# Tuning an antibody Fv against a DUF35 protein

The target is a bacterial DUF35 domain-containing protein.

Target sequence: MTTQTALREDTFRETPDGFTLLASRCHHCGHVSFPPATLCVACRAEALKPIDLGGRAELLCSTTVHMPSEHFAAGYTVGYVTMPGGQRIFTPLAPADDTPLTPGMPLKLEIAAMWQDDGTDIVAHRFVPDPA

Starting Fv, numbered sequentially along each chain: VH: DVQLQESGPSLVKPSQTLSLTCSVTGDSVKYGQWSWIRKFPGNRLEYMGYVYDDGFSLYNPSLKSRISITRDTSKNQYYLDLNSVTTEDTATYYCANLYRGYWGQGTLVTVSA VL: DIVLTQSPATLSVTPGNSVSLSCRASQSVSFDLHWYQQKSHESPRLLIKYTFLRASGIPSRFSGSGSGTDFTLSINSVETEDFGMYFCQQSHVPPYTFGGGTKLEIK

Backbone model:
Amino acid sequence: MTTQTALREDTFRETPDGFTLLASRCHHCGHVSFPPATLCVACRAEALKPIDLGGRAELLCSTTVHMPSEHFAAGYTVGYVTMPGGQRIFTPLAPADDTPLTPGMPLKLEIAAMWQDDGTDIVAHRFVPDPA
Amino acid sequence: DVQLQESGPSLVKPSQTLSLTCSVTGDSVKYGQWSWIRKFPGNRLEYMGYVYDDGFSLYNPSLKSRISITRDTSKNQYYLDLNSVTTEDTATYYCANLYRGYWGQGTLVTVSA
Amino acid sequence: DIVLTQSPATLSVTPGNSVSLSCRASQSVSFDLHWYQQKSHESPRLLIKYTFLRASGIPSRFSGSGSGTDFTLSINSVETEDFGMYFCQQSHVPPYTFGGGTKLEIK
Repeated sequence: MTTQTALREDTFRETPDGFTLLASRCHHCGHVSFPPATLCVACRAEALKPIDLGGRAELLCSTTVHMPSEHFAAGYTVGYVTMPGGQRIFTPLAPADDTPLTPGMPLKLEIAAMWQDDGTDIVAHRFVPDPA
Repeated sequence: DVQLQESGPSLVKPSQTLSLTCSVTGDSVKYGQWSWIRKFPGNRLEYMGYVYDDGFSLYNPSLKSRISITRDTSKNQYYLDLNSVTTEDTATYYCANLYRGYWGQGTLVTVSA
Repeated sequence: DIVLTQSPATLSVTPGNSVSLSCRASQSVSFDLHWYQQKSHESPRLLIKYTFLRASGIPSRFSGSGSGTDFTLSINSVETEDFGMYFCQQSHVPPYTFGGGTKLEIK
């Protein structure tokens, strides 16, 4: 069995209902920070508590990145999604061959292996089409 | 299909507490932002506040000393309590989830002696 | 509080013509500006979210544009069912606020 480790461990967790993204809510002003933070960027209070953002989203916009990176060939997709609470999250996207990305489409959170380091899968969040 | 329905008194006397219930079917109040909005005579809309997944509530500062928004996930309901009402609180009250576009039918509440 | 100023207050139009409704914010709300329609004796109906994204079931004759402080709702070829009130709403900074509305009426 391939071992796994998260690229960024404090951004998601598994629940009985599936994976959720993790964020922080400022209890002074209500601002939500993703990834989780200890200082509120809106009001600078240190009254942040963890919250779950869920695993459902809606596509706001997407683009194809044409510069290759260390681990990804050119042509990968990123974009903004909106979570049920109204938060805008910039995230990798994985379009399906027969489901092109269109604004407004429903998406679901997926935790996927992005590459391997020495036999260890590096897993991270992404959003994929959620055909209803 | 998601439906929101307000229930509560249509007439409240000044200085009393206005209490309304929003009953939700077809979606769970456990997730997302569940709001109360009111519409005054003359078509002015006011966002009163919300309750969110973590039980956090955020209120319009103009109402903060008088307002409470809570939920009961076992009944799939959330609630508005507005204390110490005056005739200026006469309005149509809506429950809503603005990000999902769900609104109740609205309930007119008149505050009169 | 962020003030949203809608103009005009009333817009009279013959069905088949196109119109634009304006919403100006007192400070930037980025793209967190939404549009609602409310017909007489009905609840508000979400038309456009996040400046440009049509809500489910909304006809393509409705479109939104803008950013920051200046936003526009456009209705191409107005139909008789489109008459009513239109409100903008911002969700950038609590307390969330609504505009004063534009009444779209038959000319």

All structures and binding outcomes here come from computation rather than experiment.

## 1. VH D54I and VL L53S

Q: Assess whether VH D54I with VL L53S damages binding relative to the starting design, the first reference.

A: It does; predicted binding suffers badly. In the reference, VH D54 in CDR-H2 forms a salt bridge with target R25, and VL L53 in CDR-L2 rests against target P103 and G104. Removing the charge and shrinking the leucine could both hurt, but the mutant cannot be placed reliably, so its contacts are unknown. Neither mutation is kept.

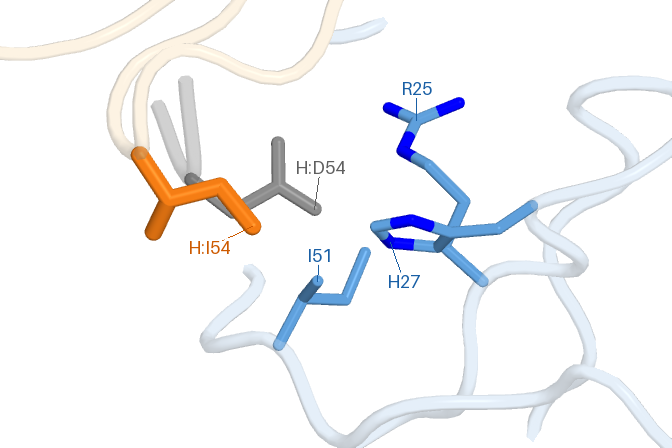
VH D54I overlaid on the reference pose, with the old side chain gray, the new one orange and target R25, H27 and I51 blue. Throughout, dashed lines are the polar contacts of just the one model drawn; the text counts only contacts that most of the models share.

## 2. VH Y52E and VL S30E

Q: What happens to binding if we go with VH Y52E and VL S30E?

A: It is predicted to improve. VH position 52 trades contacts with target G85 and Q87 for a salt bridge to R25. In CDR-L1, VL position 30 turns its hydrogen bond with target R88 into a salt bridge. Pairing acids with these positive arginines plausibly explains the gain. This mutant becomes the reference.

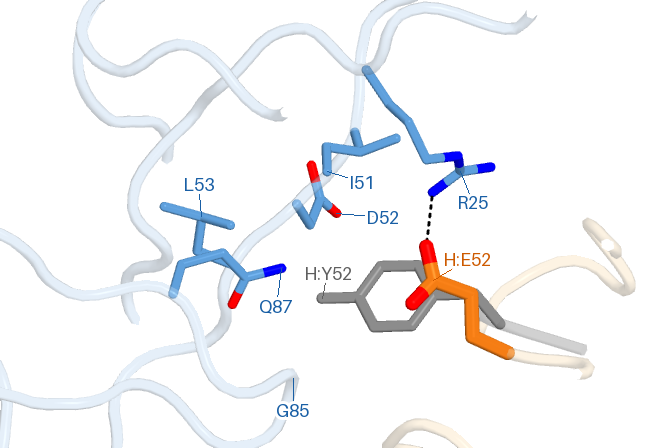
VH Y52E beside target R25, G85 and Q87.

## 3. VH Q33K and VL D32T

Q: Briefly: VH Q33K plus VL D32T, and binding?

A: The pair impairs predicted binding. VH K33 in CDR-H1 gains a hydrogen bond to the target G85 backbone, but VL T32 only grazes target R88, where aspartate makes a salt bridge. The lost charge pair probably outweighs the new bond. The reference stands.

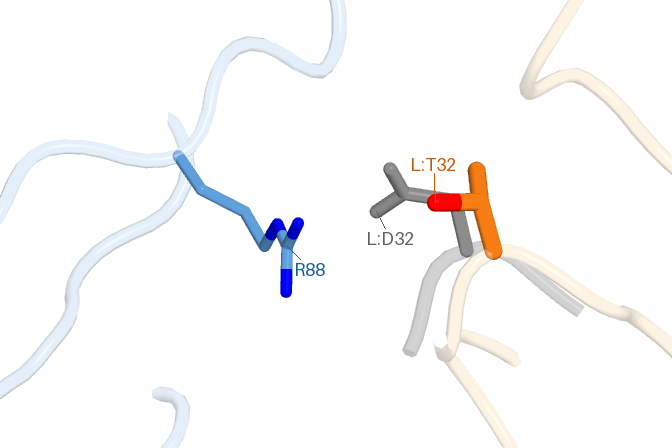
VL D32T beside target R88.

## 4. VL Y50F and P94H

Q: If the reference acquires VL Y50F and P94H, which direction would binding move?

A: Upward, the prediction says. Without its hydroxyl, VL F50 loses a hydrogen bond to the target G86 backbone, but keeps target L60 and T82 and adds R88. VH Y99 also gains a hydrogen bond to target T82. VL position 94 in CDR-L3 only skims the target either way, so F50 seems the likelier cause, though it is not tested alone. Both mutations carry forward.

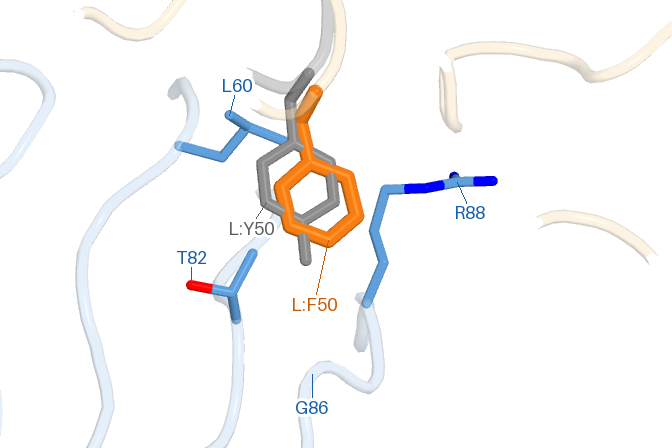
VL Y50F among target L60, T82, G86 and R88.

## 5. VH F56R and Y99R

Q: Assess whether VH F56R with Y99R harms binding.

A: It does; computed binding falls sharply. VH F56 in CDR-H2 lies against target R25 and H27, while VH Y99 in CDR-H3 covers target T82, M83, P84 and G86. No trustworthy pose emerges for the mutant. Losing both rings and adding positive charge near R25 may be responsible. Both mutations are dropped.

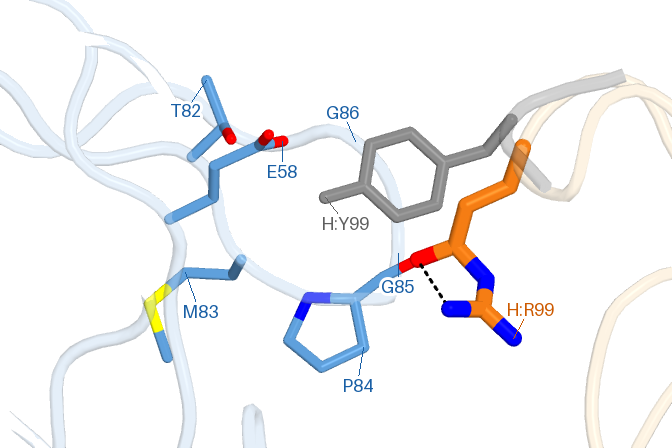
VH Y99R near target T82, M83, P84 and G86.

## 6. VL F52M and L53P

Q: What happens to binding with VL F52M and L53P?

A: Modelled binding gets weaker. VL F52 contacts target L60 and C61, whereas methionine finds no lasting partner. VL P53 keeps target L60 but loses P103 and G104. CDR-L2 apparently covers this nonpolar patch less well, and the reference is unchanged.

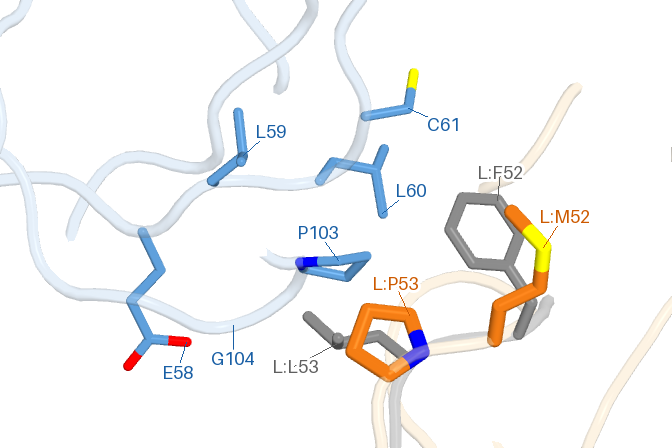
VL F52M and L53P beside target L60, C61, P103 and G104.

## 7. VH F56L and L58N

Q: In brief: VH F56L plus L58N, and binding?

A: They greatly impair it in the prediction. VH L56 retains target R25 but loses H27. VH N58 replaces packing against target C29 with a hydrogen bond to its backbone, and VH D54 gains a salt bridge to target K49. These polar gains seem a poor exchange for the lost packing. Neither mutation stays.

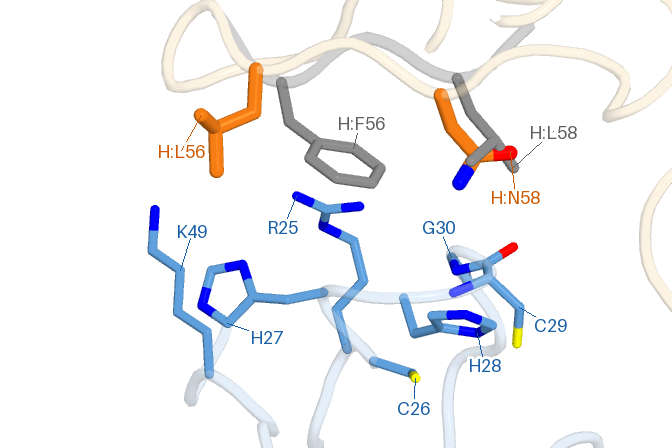
VH F56L and L58N near target R25, H27, C29 and K49.

## 8. VH Y99V and VL L53F

Q: Suppose the reference acquires VH Y99V and VL L53F. Which way would binding move?

A: Downward, as modelled. Short and lacking a hydroxyl, VH V99 loses tyrosine's hydrogen bonds and reaches only target G86. VL F53 shifts from target P103 and G104 toward C61, and the salt bridge between VL E30 and target R88 disappears. Either mutation could be responsible, and both are discarded.

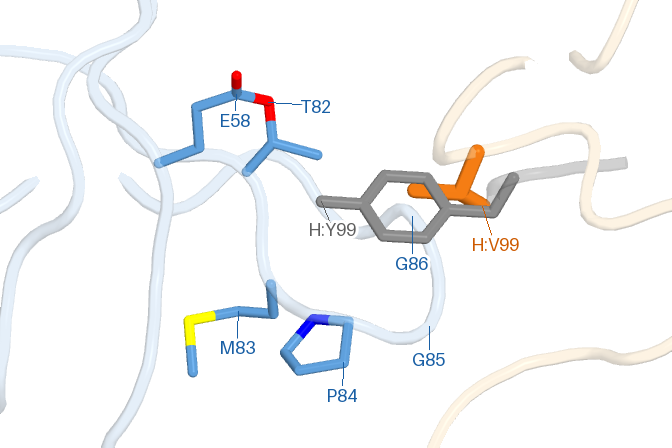
VH Y99V beside target T82, M83, P84 and G86.

## 9. VH V29K and D53K

Q: Assess whether VH V29K with D53K damages binding.

A: It doesn't; predicted binding improves. VH V29 has no stable target contact, VH D53 only brushes target R25, and neither lysine engages the target. Nearby VH Y31, however, now settles against target D52, L53 and G54, suggesting an indirect effect on CDR-H1. This mutant is the new reference.

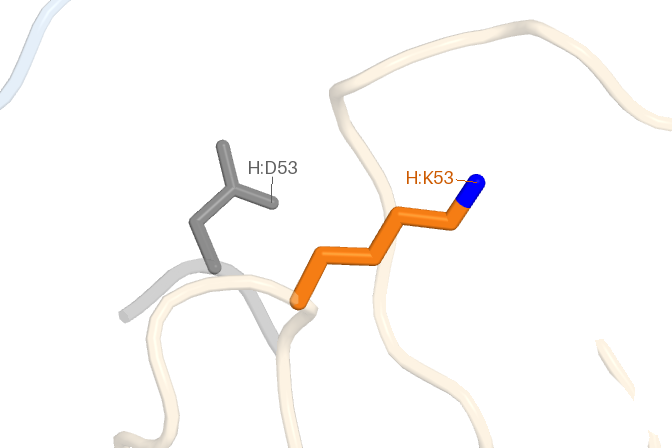
VH D53K, with no target residue close enough to draw.

## 10. VH D54E and Y99R

Q: What happens to binding if we take VH D54E and Y99R?

A: It is expected to weaken. VH E54 keeps its charge yet loses the salt bridge to target R25, so side-chain length seems to matter. VH R99 hydrogen-bonds to the target G85 backbone but gives up tyrosine's hold on T82. The reference stays.

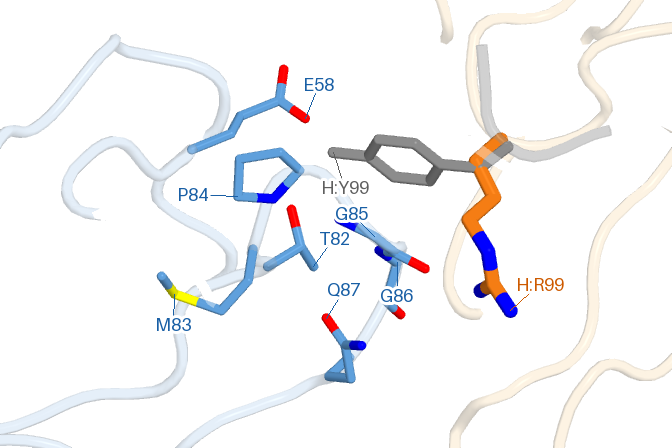
VH Y99R near target T82, G85 and G86.

## 11. VH F56R and Y99M

Q: Briefly: VH F56R plus Y99M, and binding?

A: Predicted binding is severely impaired. The mutations remove the VH F56 ring from target R25, H27 and G30, and the VH Y99 hydrogen bond from target T82. The resulting pose is too uncertain to show what the replacements do. Neither is retained.

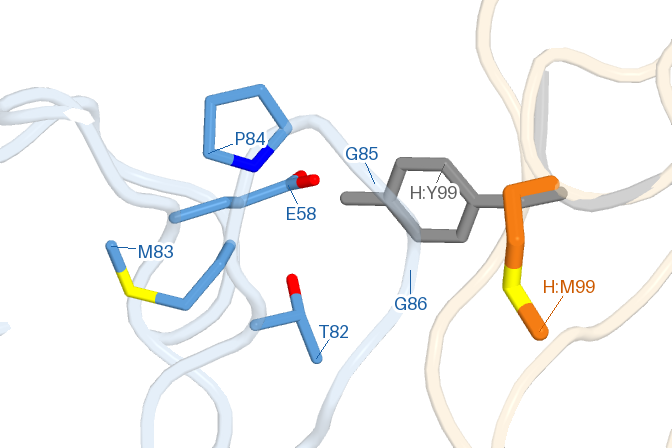
VH Y99M overlaid on the reference pose, near target T82 and G86.

## 12. VH R100Y and VL F31M

Q: If the reference takes on VH R100Y and VL F31M, where would binding go?

A: Upward, by the computation. VH R100 has no steady partner, whereas tyrosine hydrogen-bonds to the target P84 backbone. VL F31 hardly reaches target R88, while methionine, perhaps through its flexibility, fits against both L60 and R88. Either may contribute, and both join the reference.

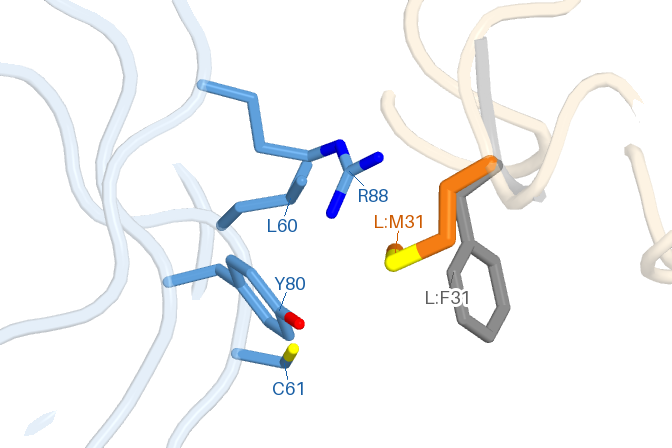
VL F31M beside target L60, C61, Y80 and R88.

## 13. VH G32A and VL F50Y

Q: Assess whether VH G32A with VL F50Y hurts binding.

A: It does; modelled binding suffers. VL Y50 keeps its packing and regains the hydrogen bond to the target G86 backbone. VH A32 adds contact with target P84, but neighboring VH Y31 loses target D52, L53 and G54. The extra methyl may displace CDR-H1, though the two mutations' effects cannot be separated. Both are dropped.

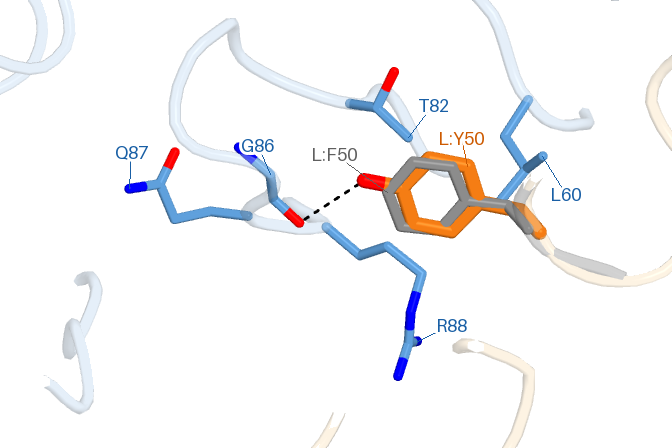
VL F50Y among target L60, T82, G86 and R88.

## 14. VH D54F and F56M

Q: What happens to binding with VH D54F and F56M?

A: It is predicted to get much weaker. VH F54 meets target D52, and VH M56 trades target H27 and G30 for I51. Target R25 gains hydrogen bonds elsewhere but loses its salt bridges to VH positions 52 and 54, probably a major cost. The reference holds.

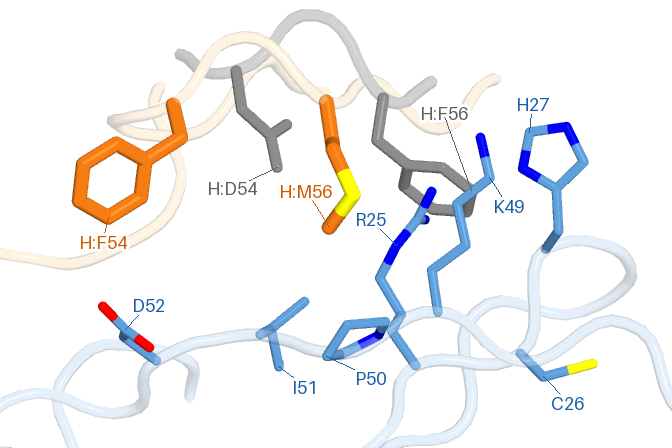
VH D54F and F56M near target R25, H27, I51 and D52.

## 15. VL E30T and F50E

Q: In short: VL E30T plus F50E, and binding?

A: They impair computed binding. A salt bridge to target R88 moves from VL position 30 to 50, while VL M31 loses its packing and VH Y100 its hydrogen bond. Relocating the acid apparently fails to offset these losses. Neither mutation is kept.

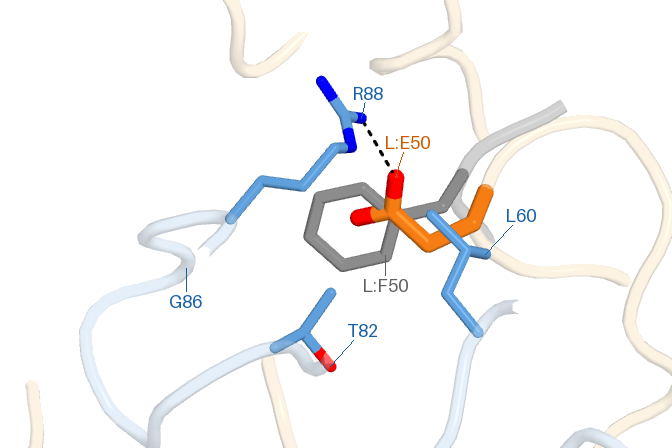
VL F50E beside target L60, T82 and R88.

## 16. VH F56N and L58Y

Q: Were the reference to acquire VH F56N and L58Y, which direction would binding move?

A: Steeply downward, in the prediction. VH F56 and L58 lie along target R25, H27, C29 and G30, but neither replacement holds a contact, and the Fv adopts a different pose. The original pair may help orient it. The reference is retained.

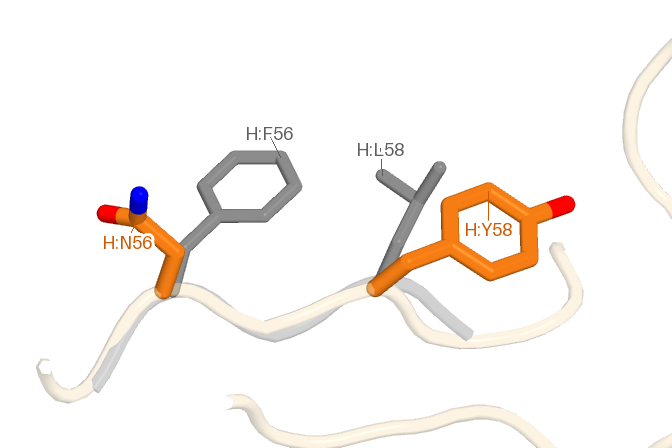
VH F56N and L58Y, with the reference overlaid on the new pose and no target residue close enough to draw.

## What this target wants

The best design is mutant 12, predicted to bind far better than the start. It carries VH V29K, Y52E, D53K and R100Y, with VL S30E, F31M, Y50F and P94H.

Its sequence: VH: DVQLQESGPSLVKPSQTLSLTCSVTGDSKKYGQWSWIRKFPGNRLEYMGYVEKDGFSLYNPSLKSRISITRDTSKNQYYLDLNSVTTEDTATYYCANLYYGYWGQGTLVTVSA VL: DIVLTQSPATLSVTPGNSVSLSCRASQSVEMDLHWYQQKSHESPRLLIKFTFLRASGIPSRFSGSGSGTDFTLSINSVETEDFGMYFCQQSHVHPYTFGGGTKLEIK

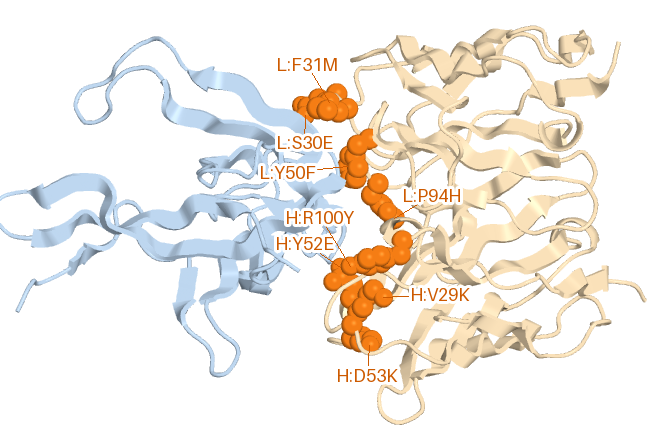
The final complex, with the target pale blue, the Fv pale orange and side chains that differ from the start as orange spheres.

Since mutations always come in pairs here, preferences at single positions are inferences. The predictions favor acids around two target arginines: VH E52 and D54 for R25, and VL E30 and D32 for R88. Framework residue VL K49 adds a salt bridge to target E58.

Alongside these charges, they favor nonpolar packing. VH F56 and L58 cover the target stretch from R25 to G30, while VL M31, F50, F52 and L53 gather around target L60. Tyrosines supply the rest: VH Y99 hydrogen-bonds to target T82, VH Y100 to the target P84 backbone, and VH Y31 lies across target D52 to G54.

The predictions disfavor removing or repositioning those acids, and replacing VH Y99, VL F50 or VL L53. Above all, they favor keeping VH F56, since every mutant lacking it fares far worse. A new hydrogen bond or salt bridge is no assurance of better predicted binding when established packing is lost.